# Fitting a nanobody to an Lrp/AsnC family regulator

The target is an Lrp/AsnC family transcriptional regulator from Aggregatibacter actinomycetemcomitans: VRFIQVFADSIIPNFYVVYFLYWKDQHALHPKKLNCNLLVYVQGTFFEEDPELKERFIFEVKLIPQITECHLMAGSYDFILKMWVSDLEEFNSIKNKYLTKDIGIKTLKSEVSLKTVKSTTELPL

The binder starts as this nanobody: QVQLVESGGGLVQPGGRLRLSCAASGFTDDDYIMQWYRQSPGTERELVAAINGLNGRTDYGDSVKGRFTISRDNAKTTVYLEMNSLKPEDTATYYCSALYDGKYYWGRGTQVTVSS

Folding the sequences together gives this model.
């Protein structure tokens, strides 16, 4: 009985501390801005014939850490972004803040990667 | 609403220094990108420098790299452009701009003149 009481007292205080720290960690993790849980590819087009828009876009993209690759493209779309975000809420936040028609982006198409089948940094020899 | 007010423009001799300020009001967080542009009469507007308010990352136009420095205050509501080694070709109206909440905002501009 005494041994069980001491163990229960020890467990109960630590249990509250652990749950409280776990609860705090869950709240601290809700804005997980750089947990790379989702890989999203974004393609888009500019409103044409404005080189100032392209220069602004290049400057802004370099300043957004969730955008890990950006390429200007020849073909049916003008750019592609590779984005790592914690969740769809973070993705939509970045899109709504930085990838808008007011900054010169005419169209956007975004696709979430379901599975990375191959990824390498080595160029073929 | 968001308002941007530039200050610190003026007349300076070649090789001189000048510091521009852009005071922002109406931001509810520091998740913005603030920029300095400049334009001389008869030219296209040129992006000079940019800073991300949240993380402090910066970038510069090639014509000013190494001479100009963009920074922000501790409250992240004022952005500075420190201009060193000024040249006559730096003469322009300098505009502060912000990308915030999906929209661009512009200040009225401040004149910088580099002349002997």
């Amino acid at each position: 009985v005494r041994f069980i009481q001491v163990f229960a007292d020890s467990i109960i205080p630590n249990f509250y501390v652990v749950y409280f720290l776990y609860w705090k960690d869950q709240h601290a993790l809700h804005p997980k801005k750089l947990n790379c849980n989702l890989l999203v590819y974004v393609q888009g087009t500019f409103f044409e014939e404005d080189p100032e828009l392209k220069e602004r876009f290049i400057f802004e993209v370099k300043l957004i850490p969730q955008i890990t690759e950006c390429h200007l493209m020849a073909g049916s779309y003008d750019f592609i972004l590779k984005m790592w975000v914690s969740d769809l809420e973070e993705f939509n936040s970045i899109k709504n803040k930085y990838l808008t028609k007011d900054i010169g982006i005419k169209t956007l198409k975004s696709e979430v990667s379901l599975k990375t089948v191959k990824s390498t940094t080595e160029l073929p020899l | 609403q968001v308002q941007l007010v530039e200050s610190g423009g003026g007349l300076v001799q070649p090789g001189g220094r000048l510091r521009l300020s852009c005071a922002a009001s109406g931001f509810t967080d520091d998740d913005y990108i603030m920029q300095w542009y400049r334009q001389s009469p008869g030219t296209e507007r040129e992006l000079v420098a940019a800073i991300n308010g949240l993380n402090g990352r910066t970038d510069y136009g090639d014509s000013v790299k190494g001479r100009f420095t963009i920074s922000r205050d501790n409250a992240k509501t004022t952005v500075y452009l420190e201009m060193n080694s000024l040249k006559p070709e730096d003469t322009a109206t300098y505009y502060c701009s912000a990308l915030y909440d999906g929209k661009y905002y512009w200040g009225r501009g401040t004149q910088v003149t580099v002349s002997s």

The site is largely helical, with target Arg56, Glu60 and Leu63 on one stretch, and Lys97, Tyr98 and Ile103 on another. Numbering is sequential along each chain and follows no antibody scheme. Every structure here is computed, and every outcome comes from comparing predicted interfaces, with nothing measured. Each round mutates the working design, meaning the best so far.

## The loops facing target Glu60 and Tyr98

True or false: L99Y with K103T, both in CDR3, costs the binder predicted binding? True, and heavily. Binder Leu99 rests against target Glu60 and Tyr98, while Lys103 only grazes target Asp102. Tyrosine may be too bulky at 99, but the variant has no reliable pose to inspect.

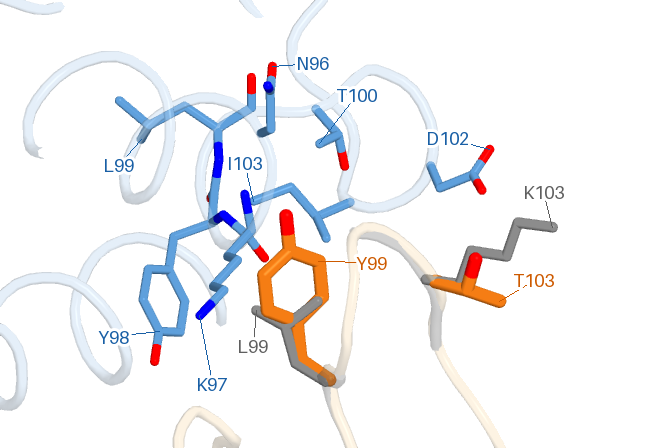
L99Y and K103T are overlaid on the earlier pose near target Tyr98 and Asp102, with old side chains gray, new ones orange and target residues blue. Only one of the repeated predictions is pictured each time, with dashes for its possible hydrogen bonds; the text counts only contacts that most of the models share.

Do I33T in CDR1 and N52S and L54E in CDR2 compromise modelled binding? Yes, severely. Binder Ile33 lies against target Glu60, Leu63 and Tyr98, and binder Asn52 hydrogen-bonds to that leucine's backbone; Leu54 has no regular target partner. No convincing pose remains, perhaps because the shorter threonine and serine cannot reach as far.

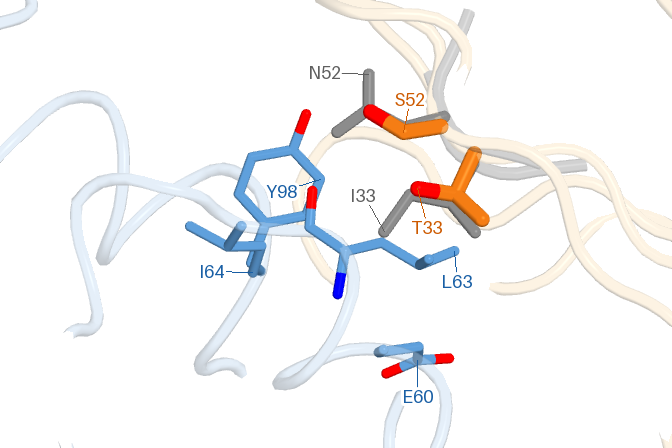
I33T and N52S are overlaid on the earlier pose beside target Glu60, Leu63 and Tyr98.

Do D101S, G102E and Y104R in CDR3 favour binding or disfavour it? They strongly disfavour it in the prediction. Binder Asp101 contacts little, but Gly102 makes backbone hydrogen bonds with target Lys97 and Thr100. Binder Tyr104 leans on target Arg56 and Ile103 and hydrogen-bonds to Glu60. Losing glycine's flexibility or bringing two arginines together could explain why the pose becomes uncertain.

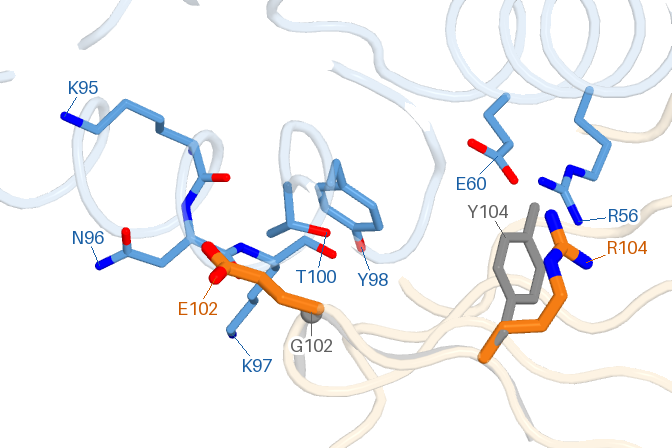
Y104R and G102E appear on the earlier pose near target Arg56, Glu60 and Lys97.

Is it correct that D29F with L99Y outperforms the working design? No, predicted binding is far poorer, with no dependable pose. Asp29 in CDR1 only brushes target Lys97. Crowding at binder position 99, beside target Glu60 and Tyr98, is again plausible, though either aromatic ring could be responsible.

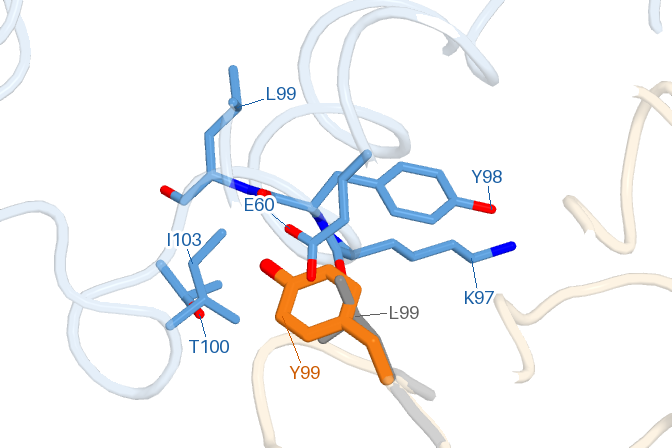
L99Y is laid onto the earlier pose among target Glu60, Tyr98 and Ile103.

Do I33T, L54E and L99Y together leave expected binding better or worse? Much worse. Binder Ile33 and Leu99 both offer aliphatic surfaces to target Glu60 and Tyr98. Shrinking one while enlarging the other may spoil that fit, although the new contacts cannot be trusted.

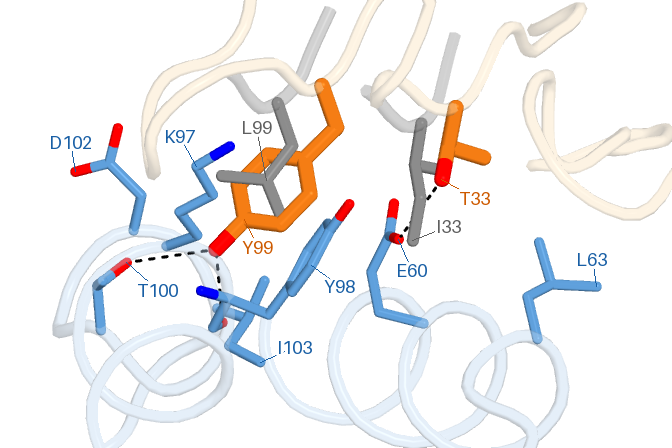
L99Y and I33T are shown with target Glu60, Leu63 and Tyr98.

## Around target Lys97, Ile103 and Leu63

True or false: D31Y, I51Y and Y104I, one in each CDR, cost the binder some binding? False; the predicted gain is large, and this becomes the working design. Binder Tyr31 still lies against target Lys97, giving up aspartate's salt bridge to it and hydrogen bond to target Tyr98. Binder position 51 only skims target Leu63, before and after.

Binder Ile104 loses tyrosine's hydrogen bond to target Glu60, keeps its contacts with Arg56 and Ile103, and adds packing and a backbone hydrogen bond with target Asp102. Binder Gln35 now reaches target Arg56 and binder Leu47 reaches target Glu55, while binder Ile33 leaves target Leu63. The compact isoleucine may allow closer seating, but no single mutation can claim the gain.

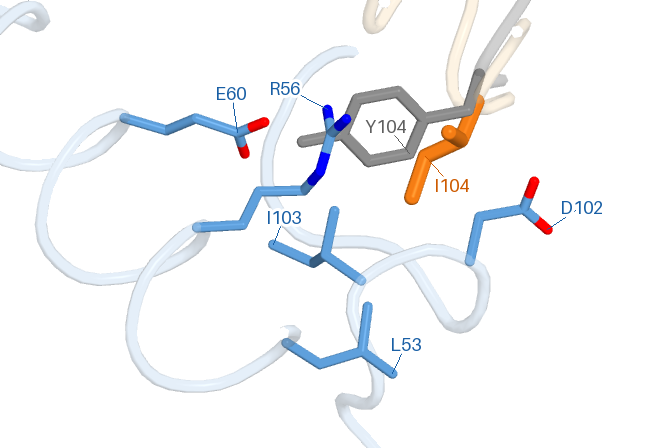
Y104I is shown beside target Arg56, Asp102 and Ile103.

Do I33M, A98W and L99F compromise predicted binding? Yes, badly, and no reliable pose emerges. Binder Ile33 and Leu99 already press against target Glu60 and Tyr98, and binder Ala98 lightly touches target Arg56. The replacements are hydrophobic but longer or bulkier, suggesting that room is limited.

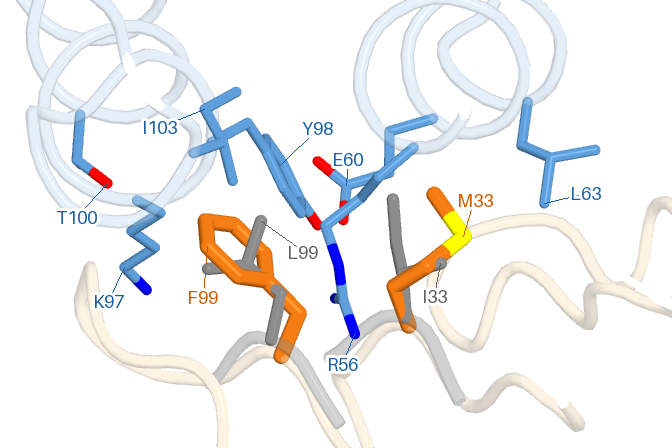
L99F and I33M are overlaid on the earlier pose near target Glu60, Leu63 and Tyr98.

Do D29S in CDR1 and T58S in CDR2 favour binding or disfavour it? They are computed to disfavour it sharply, leaving the pose unresolved. Binder Asp29 and Thr58 only graze target Lys97 and Leu63, respectively, so the contacts do not explain this loss.

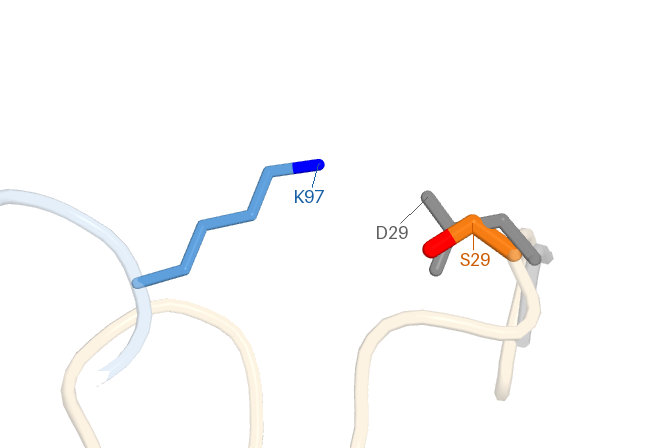
D29S is laid onto the earlier pose next to target Lys97.

Is it correct that Y31D with I104H outperforms the working design? No, modelled binding falls far short. Binder Tyr31 had rested on target Lys97, and binder Ile104 on target Arg56, Asp102 and Ile103; now no clear pose forms. Since the starting design accommodates Asp31, suspicion leans toward the polar histidine, without proof.

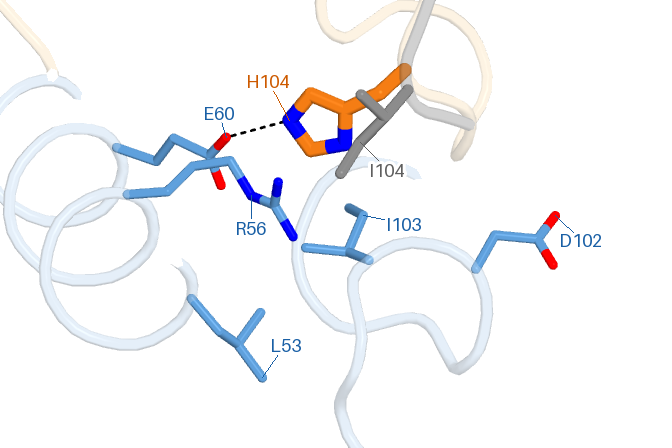
I104H is shown among target Arg56, Asp102 and Ile103.

Do Y51I and L54E in CDR2 leave predicted binding better or worse? Better, and both are carried forward. The restored binder Ile51 still skims target Leu63. Binder Glu54 brushes target Tyr98, where leucine had no steady contact, and binder Ile33 gains packing against target Ile64. These modest changes leave the cause unclear, but Tyr51 appears dispensable, and L54E is acceptable here despite its earlier company.

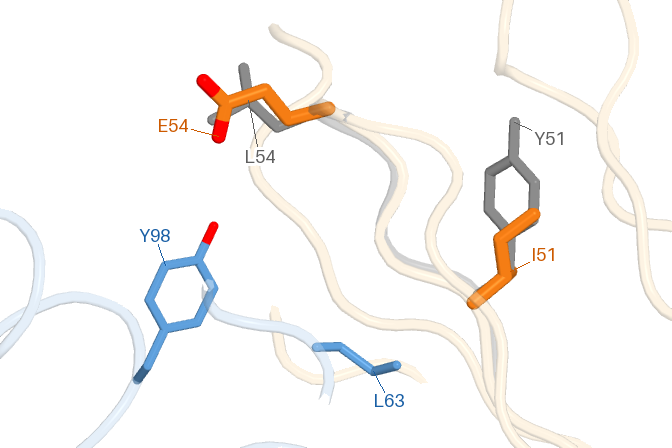
Y51I and L54E are shown with target Leu63 and Tyr98.

## Target Arg56, Glu60 and their surroundings

True or false: Q35E with L99T costs the binder some binding? False; predicted binding improves, and both join the working design. Binder Gln35 had hydrogen-bonded to target Arg56 and Glu60; glutamate forms a salt bridge with the arginine, although it sits near Glu60's like charge.

Binder Thr99 keeps leucine's packing partners and adds hydrogen bonds to target Arg56 and Glu60, so a small hydroxyl-bearing side chain plausibly suits this charged pair. Binder Ile33 regains target Leu63, while binder Ile104 lets go of target Asp102. The two mutations' shares cannot be separated.

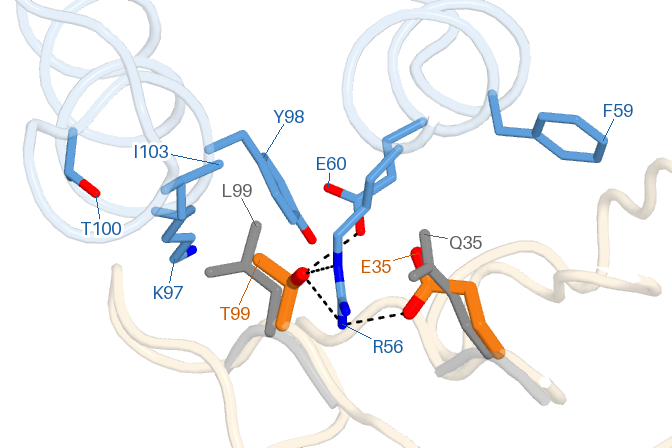
L99T and Q35E are shown facing target Arg56, Glu60 and Tyr98.

Do Y32V, D59T and I104Q compromise expected binding? Yes, greatly. Binder Val32 loses tyrosine's faint contact with target Tyr98. Binder Thr59 touches target Phe59 and Leu63 but lacks the charge for aspartate's salt bridge to target Lys62. Binder Gln104 trades packing against target Arg56 and Ile103 for a hydrogen bond to Arg56. These losses may explain a shift in pose, which parts binder Tyr37 from target Glu52 and Arg56, and binder Ile33 from target Ile64.

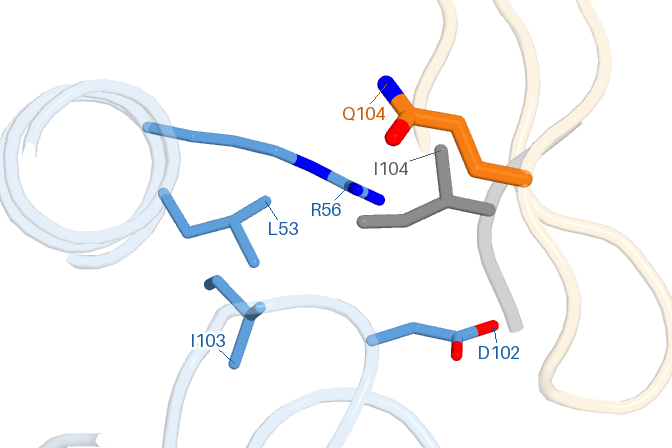
I104Q is shown near target Leu53, Arg56 and Ile103.

Do the reversions Y31D and I104Y favour binding or disfavour it? They strongly disfavour modelled binding. Binder Tyr31 had covered target Lys97, and binder Ile104 target Arg56 and Ile103, yet neither restored residue holds a steady contact. Binder Ile33 also loses target Ile64. At least one of Tyr31 and Ile104 therefore seems important to this binder.

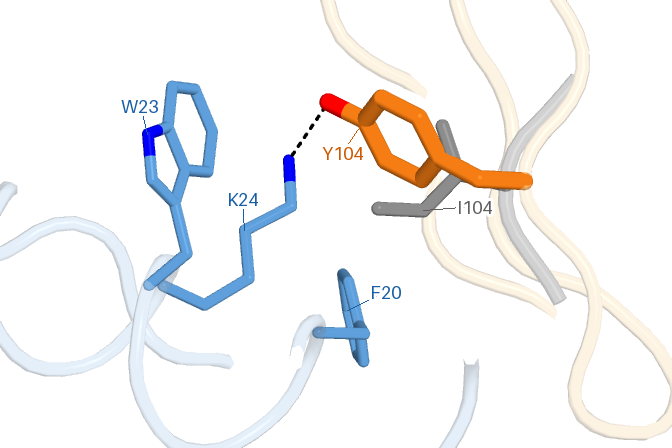
I104Y is shown with the old binder laid onto the new pose, near target Phe20, Trp23 and Lys24.

Is it correct that E35H with N55H outperforms the working design? No, predicted binding is about level, so neither is kept. Binder His35 replaces the salt bridge with hydrogen bonds to target Arg56 and Glu60, removing the like-charge pairing. In CDR2, His55 settles against target Pro65, which asparagine only brushed. Gains and losses may cancel.

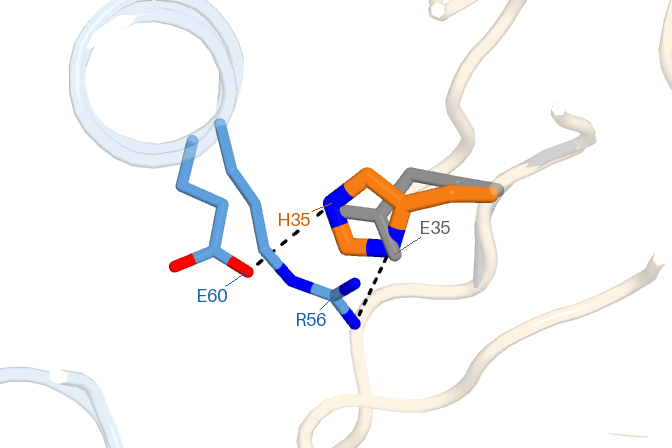
E35H is shown beside target Arg56 and Glu60.

## The backbone at target Leu63 and Lys97

Do N52S and G102L leave computed binding better or worse? Far worse, with no trustworthy pose. Serine may fall short of target Leu63's backbone, which binder Asn52 reaches. Leucine may obstruct the close approach that lets binder Gly102 hydrogen-bond to target Lys97 and Thr100.

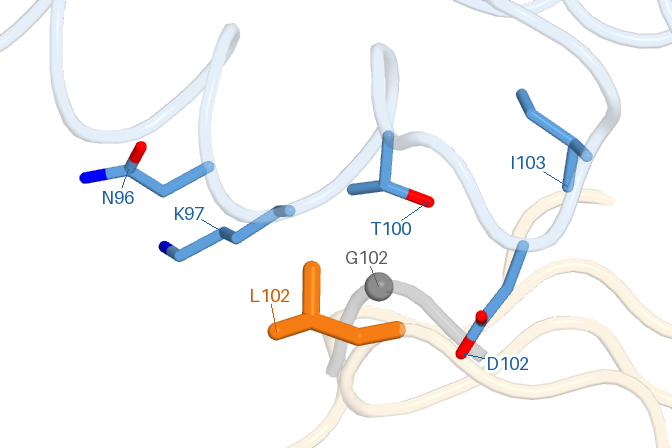
G102L is shown near target Asn96, Lys97 and Thr100.

True or false: N52I, R57V and G102W cost the binder predicted binding? True, by a wide margin, and the pose is uncertain. Isoleucine cannot make binder Asn52's side-chain hydrogen bond, and valine lacks binder Arg57's reach across target Leu63 and Pro65. Tryptophan may crowd glycine's place beside target Lys97. Any of these could contribute.

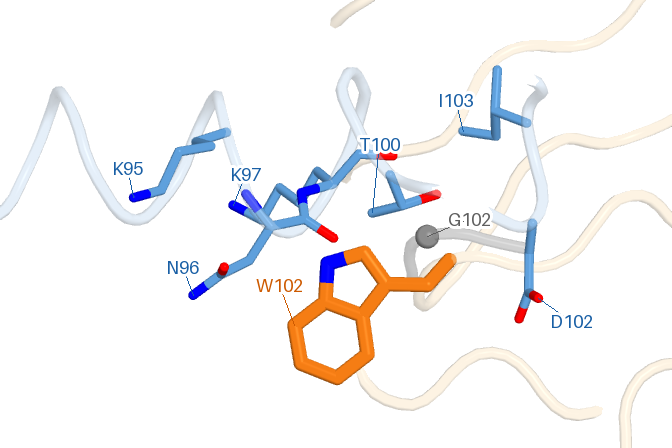
G102W is overlaid on the earlier pose near target Asn96, Lys97 and Thr100.

## The whole interface

The best design carries D31Y, Q35E, L54E, L99T and Y104I, and is predicted to bind far better than the start: QVQLVESGGGLVQPGGRLRLSCAASGFTDDYYIMEWYRQSPGTERELVAAINGENGRTDYGDSVKGRFTISRDNAKTTVYLEMNSLKPEDTATYYCSATYDGKIYWGRGTQVTVSS

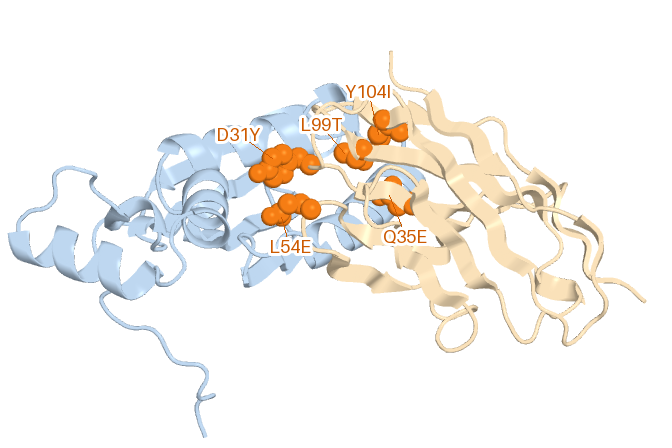
The final complex shows the target in pale blue and the binder in pale orange, with side chains that differ from the start as orange spheres.

The predictions favour polar partners for target Arg56 and Glu60: a small threonine at binder position 99 and glutamate, or perhaps histidine, at 35. Binder Tyr37 and Ser97 add hydrogen bonds to the arginine. Around this centre, they favour aliphatic packing from binder Ile33 and Ile104, with Tyr31 against target Lys97.

The favoured design also keeps binder Asn52 and Gly102 for hydrogen bonds involving backbone, binder Arg57 across target Pro65, and salt bridges from binder Arg45 and Asp59 to target Glu52 and Lys62, respectively.

Although the evidence comes from combined mutations, the predictions argue against aromatic rings at binder position 99, replacing Ile104 with polar or aromatic residues, and disturbing Asp29, Ile33, Asn52 or Gly102.